Designing a nanobody against HypA

The target is the hydrogenase maturation factor HypA from Hydrogenibacillus schlegelii: MSHEVALMGDMLNLVAEDMQKRGLSKVKKLKLRVGTFSHSVPDALEMAFEIHKAMKAPILTEESTLEIEVEEARARCVICGHEYVPDHRVALCPNCGVPGGKLIAGDAIRILSYEGV

The starting nanobody, numbered sequentially along its chain: QVQLVESGGGSVQAGGSLRLSCAASGNISNVVAMGWFRQAPGKEREGVAALLTDGDFTYYADSVKGRFTVSLDNAKNTVYLQMNSLKPEDTALYYCAALAPVPRGYGGKPKLDVYWGQGTQVTVSA

Every structure and binding outcome described here is a computational prediction, not a measurement.

Trial 1. What happens when the binder's CDR3 takes two mutations, leucine 99 to valine and proline 110 to lysine? Prediction: The variant scores far below the incumbent, here the starting design. Leu99 lies against target Ile51 and Ala54, and Pro110 against target Glu46 and Met47, but the variant has no reliable pose. A shorter side chain or a floppier loop could be responsible.

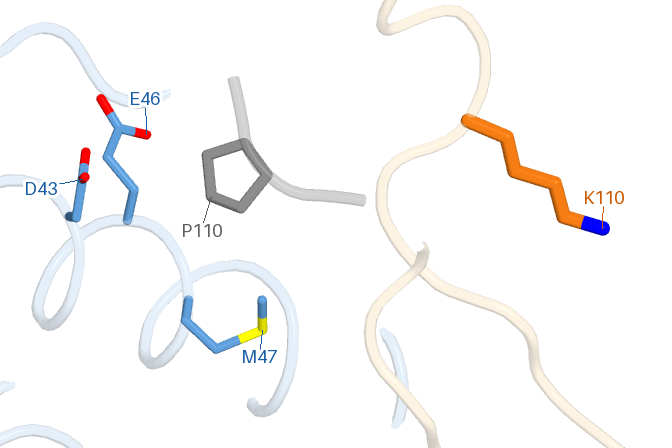
Proline 110 to lysine, overlaid on the earlier pose near Asp43, Glu46 and Met47, with the old side chain gray, the new one orange and target residues blue. The close-ups each come from a single predicted structure, whose polar contacts are dashed; the description keeps to bonds found in a majority of the models.

Trial 2. How does leucine 52 to serine, in CDR2, fare? Prediction: It scores below the incumbent. Leu52 rests on target Ser2, Val5 and Ile51, and with serine the binder cannot be placed confidently. A small polar side chain probably leaves this largely hydrophobic patch uncovered.

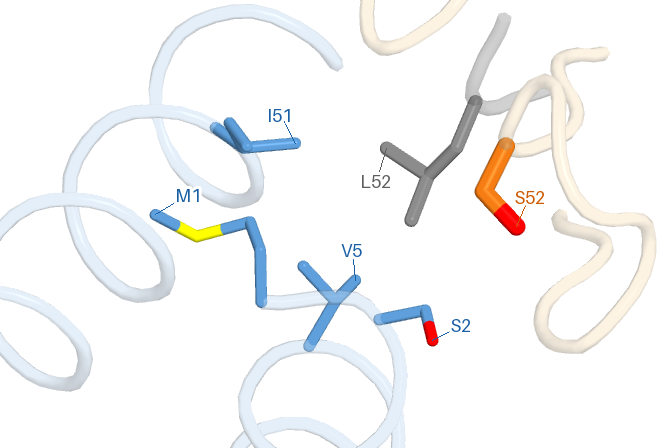
Leucine 52 to serine, with target Met1, Ser2, Val5 and Ile51.

Trial 3. What about valine 32 to isoleucine in CDR1, with leucine 99 to phenylalanine and tyrosine 106 to glycine in CDR3? Prediction: The result is about level, and the incumbent stays. Val32 only grazes target Ile51, whereas Ile32 packs against it and Met47. Phe99 keeps target Ala54 but loses Ile51, and position 106 has no lasting contact either way. Gain and loss may cancel.

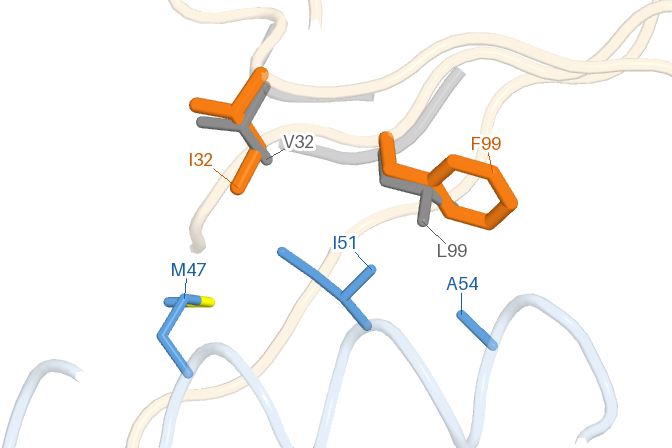
Leucine 99 to phenylalanine and valine 32 to isoleucine, with target Met47, Ile51 and Ala54.

Trial 4. Suppose leucine 52 to serine is joined by glycine 55 to valine, also in CDR2, and leucine 99 to threonine? Prediction: This combination scores far below the incumbent. No dependable pose emerges. Ser52 already hurts alone; the further drop may reflect crowding where Gly55 skims target Ser2, or poorer hydrophobic cover of target Ile51 and Ala54 by Thr99.

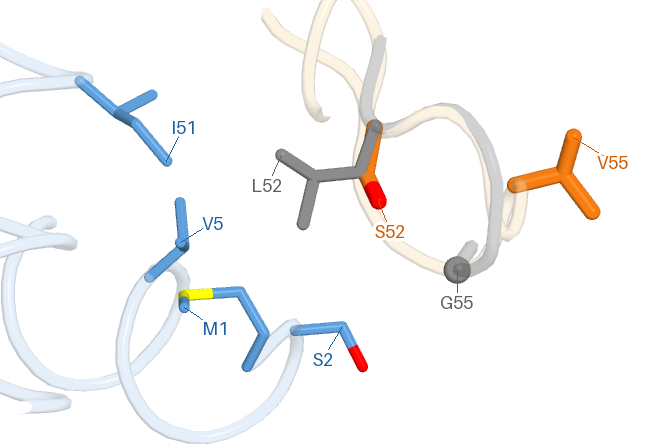
Leucine 52 to serine and glycine 55 to valine, overlaid on the earlier pose near target Met1, Ser2, Val5 and Ile51.

Trial 5. And leucine 52 to methionine? Prediction: It roughly ties with the incumbent, which remains. Met52 keeps target Val5 and Ile51 and trades Ser2 for Met1. Elsewhere, binder Phe57 gains target His52, while binder Lys109 loses its packing against target Glu46. Set beside serine, this suggests that position 52 needs a sizeable hydrophobic side chain.

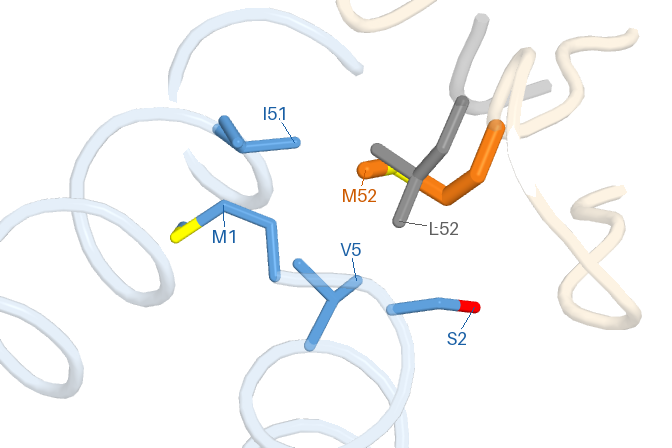
Leucine 52 to methionine, with target Met1, Ser2, Val5 and Ile51.

Trial 6. What does leucine 112 to phenylalanine do in CDR3? Prediction: The mutant scores below the incumbent. Leu112 sits against Met47, Glu50 and Ile51 on a target helix, and the phenylalanine variant has no trustworthy pose. The ring is hydrophobic too, so its size or shape is the likely obstacle.

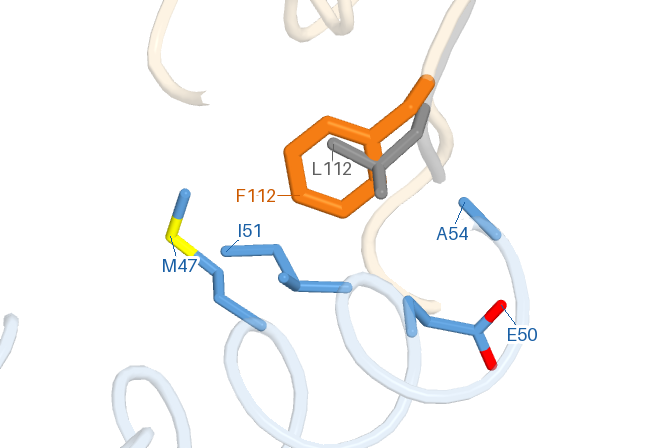
Leucine 112 to phenylalanine, with target Met47, Glu50, Ile51 and Ala54.

Trial 7. How does the same position respond to leucine 112 to aspartate? Prediction: The design scores far below the incumbent. Again the pose is uncertain. Aspartate would put a negative charge beside target Glu50 and withdraw hydrophobic cover from Met47 and Ile51, plausibly a double penalty.

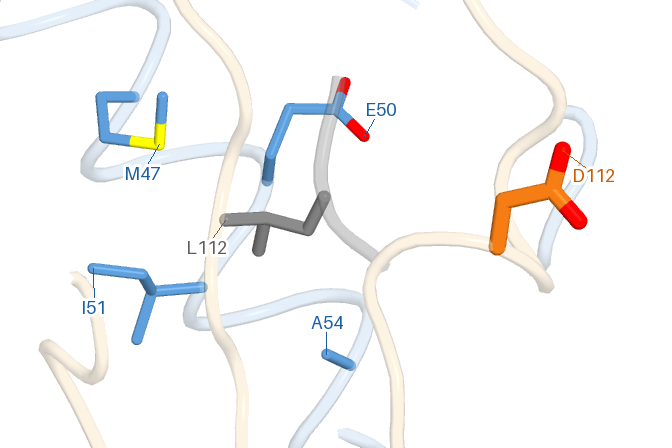
Leucine 112 to aspartate, overlaid on the earlier pose near target Met47, Glu50, Ile51 and Ala54.

Trial 8. What comes of tyrosine 59 to serine, in CDR2? Prediction: It scores above the incumbent and replaces it. Tyr59 packs against target Met55, which Ser59 only brushes, and binder Phe57 picks up target His52. Removing the ring may let the loop settle, but the contacts do not fully explain the gain, since that His52 contact also appears in trial 5.

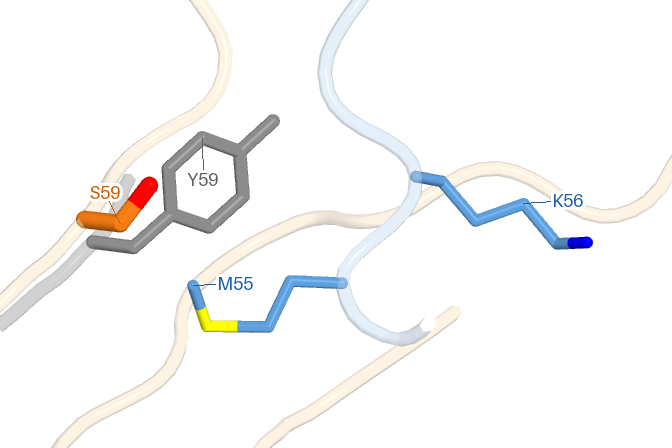
Tyrosine 59 to serine, with target Met55 and Lys56.

Trial 9. With Ser59 in place, what is the effect of glycine 55 to arginine? Prediction: This mutation scores far below the incumbent. Gly55 makes only glancing contact with target Ser2, yet arginine leaves no convincing pose. There may be little room here, or the loop may need a backbone shape that glycine adopts easily. Either would also fit the valine in trial 4.

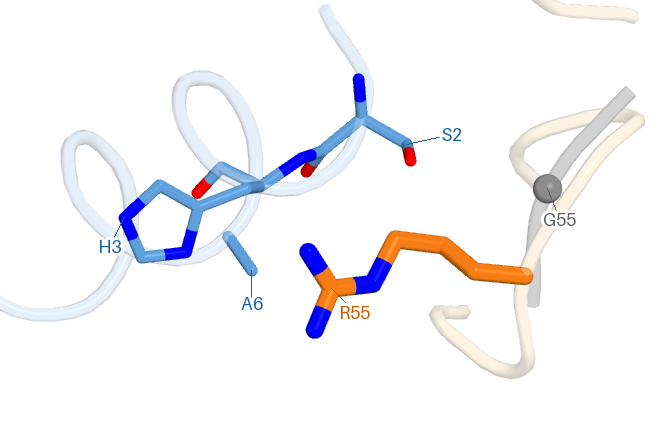
Glycine 55 to arginine, with target Ser2, His3 and Ala6.

Trial 10. What if leucine 52 to glycine and phenylalanine 57 to serine in CDR2 accompany lysine 109 to arginine in CDR3? Prediction: Together they score far below the incumbent. The binder's placement becomes unreliable. Leu52 and Phe57 between them cover target Ser2, Val5, Ala6, Ile51 and His52, so shrinking both probably strips away much packing. Lys109's salt bridge to target Glu46 and hydrogen bond to the backbone of target Leu66 are also at stake.

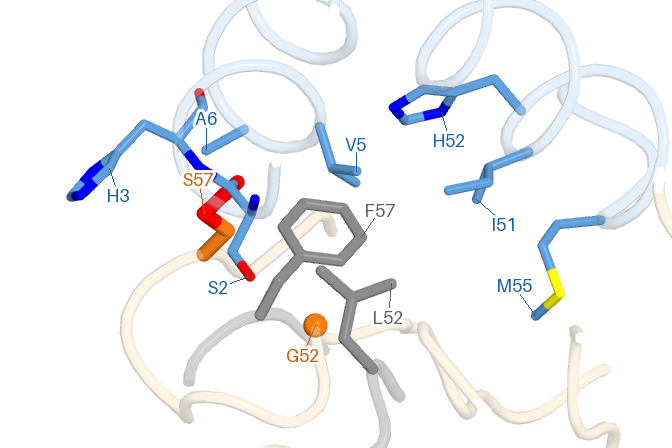
Phenylalanine 57 to serine and leucine 52 to glycine, with target residues including Val5, Ala6, Ile51 and His52.

Trial 11. How do alanine 33 to leucine in CDR1, aspartate 56 to glycine in CDR2 and leucine 99 to phenylalanine work together? Prediction: The trio scores far above the incumbent, and all three carry forward. Ala33 has no stable contact, but Leu33 reaches target Ile51 and Met55, and binder Phe57 also gains Met55. Phe99 again keeps target Ala54 and gives up Ile51, while position 56 still just skims target Ser2. Fuller hydrophobic cover of the helix is a reasonable explanation, though no mutation is tested alone.

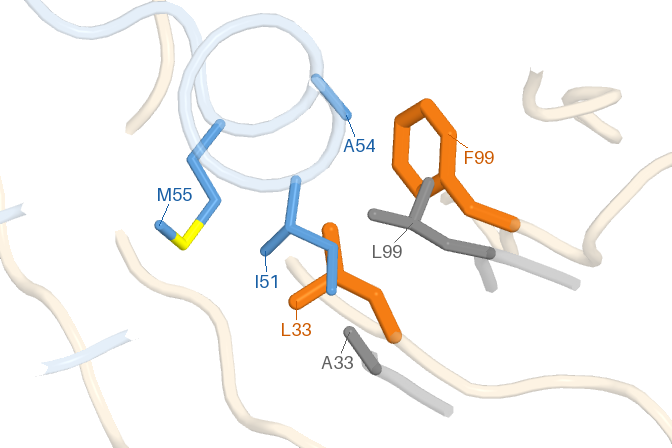
Leucine 99 to phenylalanine and alanine 33 to leucine, with target Ile51, Ala54 and Met55.

Trial 12. What follows from phenylalanine 57 to arginine with lysine 109 to arginine? Prediction: The pair scores far below the incumbent. Arg57 forms a salt bridge with target Asp10, and both packs against Ala6 and hydrogen bonds to its backbone, but loses Val5, His52 and Met55. Arg109 holds neither target Glu46 nor Leu66. The new polar contacts apparently cannot repay these losses.

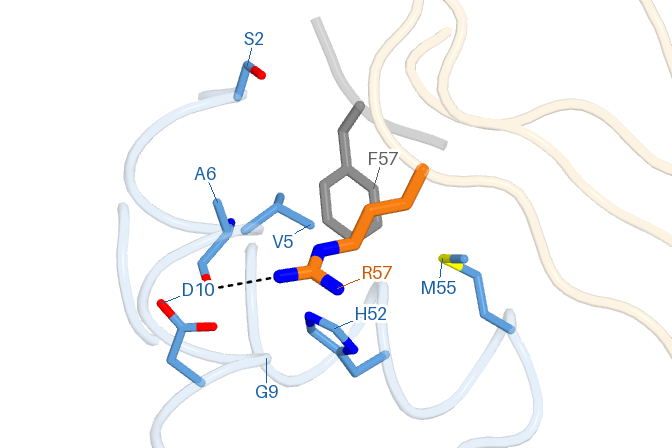
Phenylalanine 57 to arginine, with target residues including Val5, Ala6, Asp10, His52 and Met55.

Trial 13. Where do tyrosine 106 to lysine and leucine 112 to isoleucine leave the design? Prediction: It scores far below the incumbent. Position 106 still makes no persistent contact, and Ile112 keeps target Met47, Glu50 and Ile51. However, binder Leu52, Ser59 and Lys109 lose their packing against target Ile51, Met55 and Glu46, respectively. Either mutation might shift the binder's seating; the local contacts do not explain the drop.

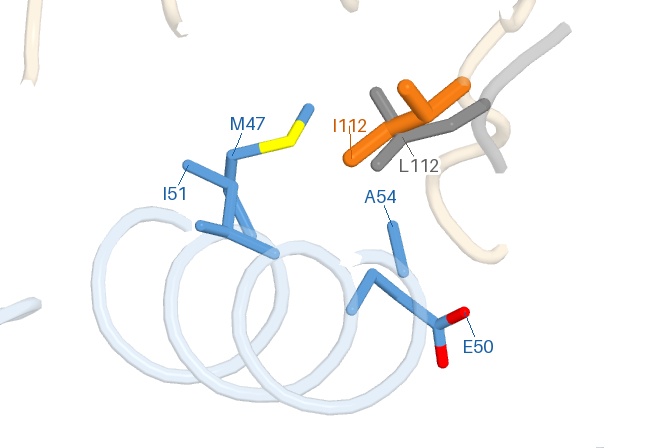
Leucine 112 to isoleucine, with target Met47, Glu50, Ile51 and Ala54.

Trial 14. What about lysine 109 to asparagine with proline 110 to arginine? Prediction: The variant is on a par with the incumbent, which is kept. Asn109 lets go of target Glu46 and Leu66. Arg110 retains proline's packing against target Glu46 and Met47 and adds a salt bridge to Asp43, while binder Arg104 gains one to Glu46. Positive charge seems able to meet this acidic patch from more than one position.

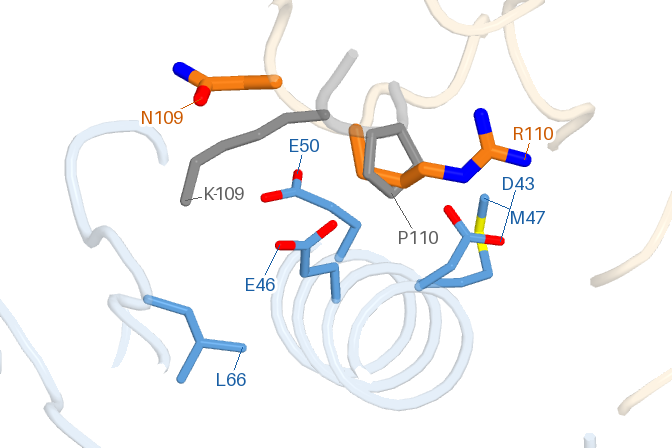
Proline 110 to arginine and lysine 109 to asparagine, with target Asp43, Glu46, Met47, Glu50 and Leu66.

Trial 15. What do aspartate 54 to glycine in CDR2 and valine 114 to aspartate in CDR3 bring? Prediction: This design scores above the incumbent and takes over. Asp54's faint contact with target Met1 and Ser2 disappears, and position 114 has no consistent contact before or after. Binder framework residue Phe37 gains target Ala54. The benefit may be indirect, and neither mutation can be credited alone.

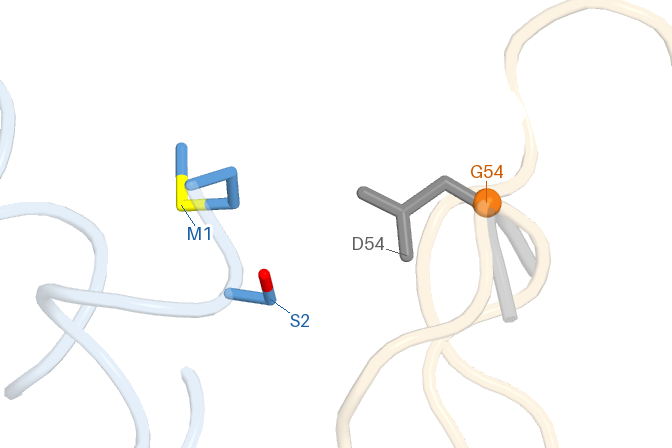
Aspartate 54 to glycine, with target Met1 and Ser2.

Trial 16. How does the binder take leucine 33 to proline, phenylalanine 57 to tyrosine and serine 59 to threonine? Prediction: The set scores far below the incumbent. Pro33 still meets target Ile51 and Met55, but Tyr57 exchanges Met55 for His52, and Thr59 hardly reaches Met55, which Ser59 now packs against. Binder Phe37, Leu52 and Lys109 lose packing against target Ala54, Ile51 and Glu46, respectively. Proline may distort the backbone, or the added hydroxyl and methyl groups may disturb the fit.

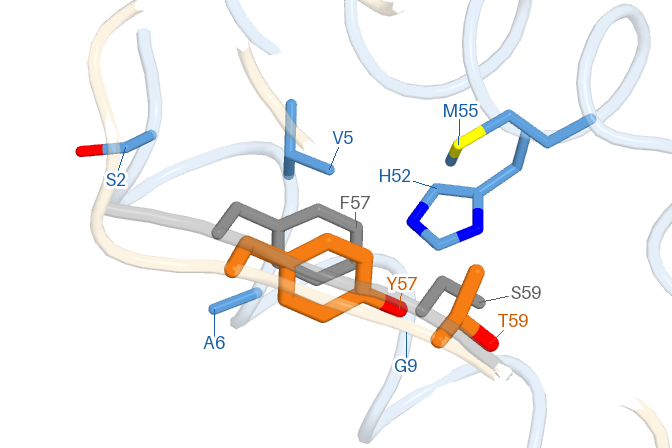
Phenylalanine 57 to tyrosine and serine 59 to threonine, with target residues including Val5, Ala6, His52 and Met55.

The best design comes from trial 15. It carries Leu33, Gly54, Gly56, Ser59, Phe99 and Asp114, scores far above the start and has a confidently predicted interface: QVQLVESGGGSVQAGGSLRLSCAASGNISNVVLMGWFRQAPGKEREGVAALLTGGGFTSYADSVKGRFTVSLDNAKNTVYLQMNSLKPEDTALYYCAAFAPVPRGYGGKPKLDDYWGQGTQVTVSA

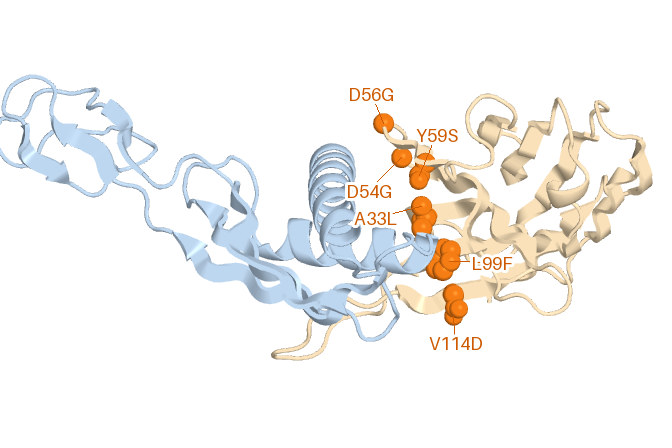
The final complex, with the target pale blue, the binder pale orange and side chains that differ from the start as orange spheres.

The predictions favor hydrophobic cover of the target's helical Met47, Ile51, Ala54 and Met55. In the best design, binder Leu33, Phe37, Ala50, Phe99, Pro101, Pro110 and Leu112 supply much of it. Leucine outperforms phenylalanine and aspartate at 112, and small serine beats tyrosine at 59. Toward target Val5 and Ala6, the models prefer leucine or methionine at binder position 52 and phenylalanine at 57, with glycine nearby at 55.

Target Asp43 and Glu46 appear to want positive partners, either binder Arg104 with Lys109 or, about equally, Arg104 with Arg110 in the Asn109 variant. The predictions argue against small polar residues at 52, bulk at 55, and negative charge or an aromatic ring at 112. Designs that trade Phe57's packing for polarity also do poorly, although that change is never tested alone.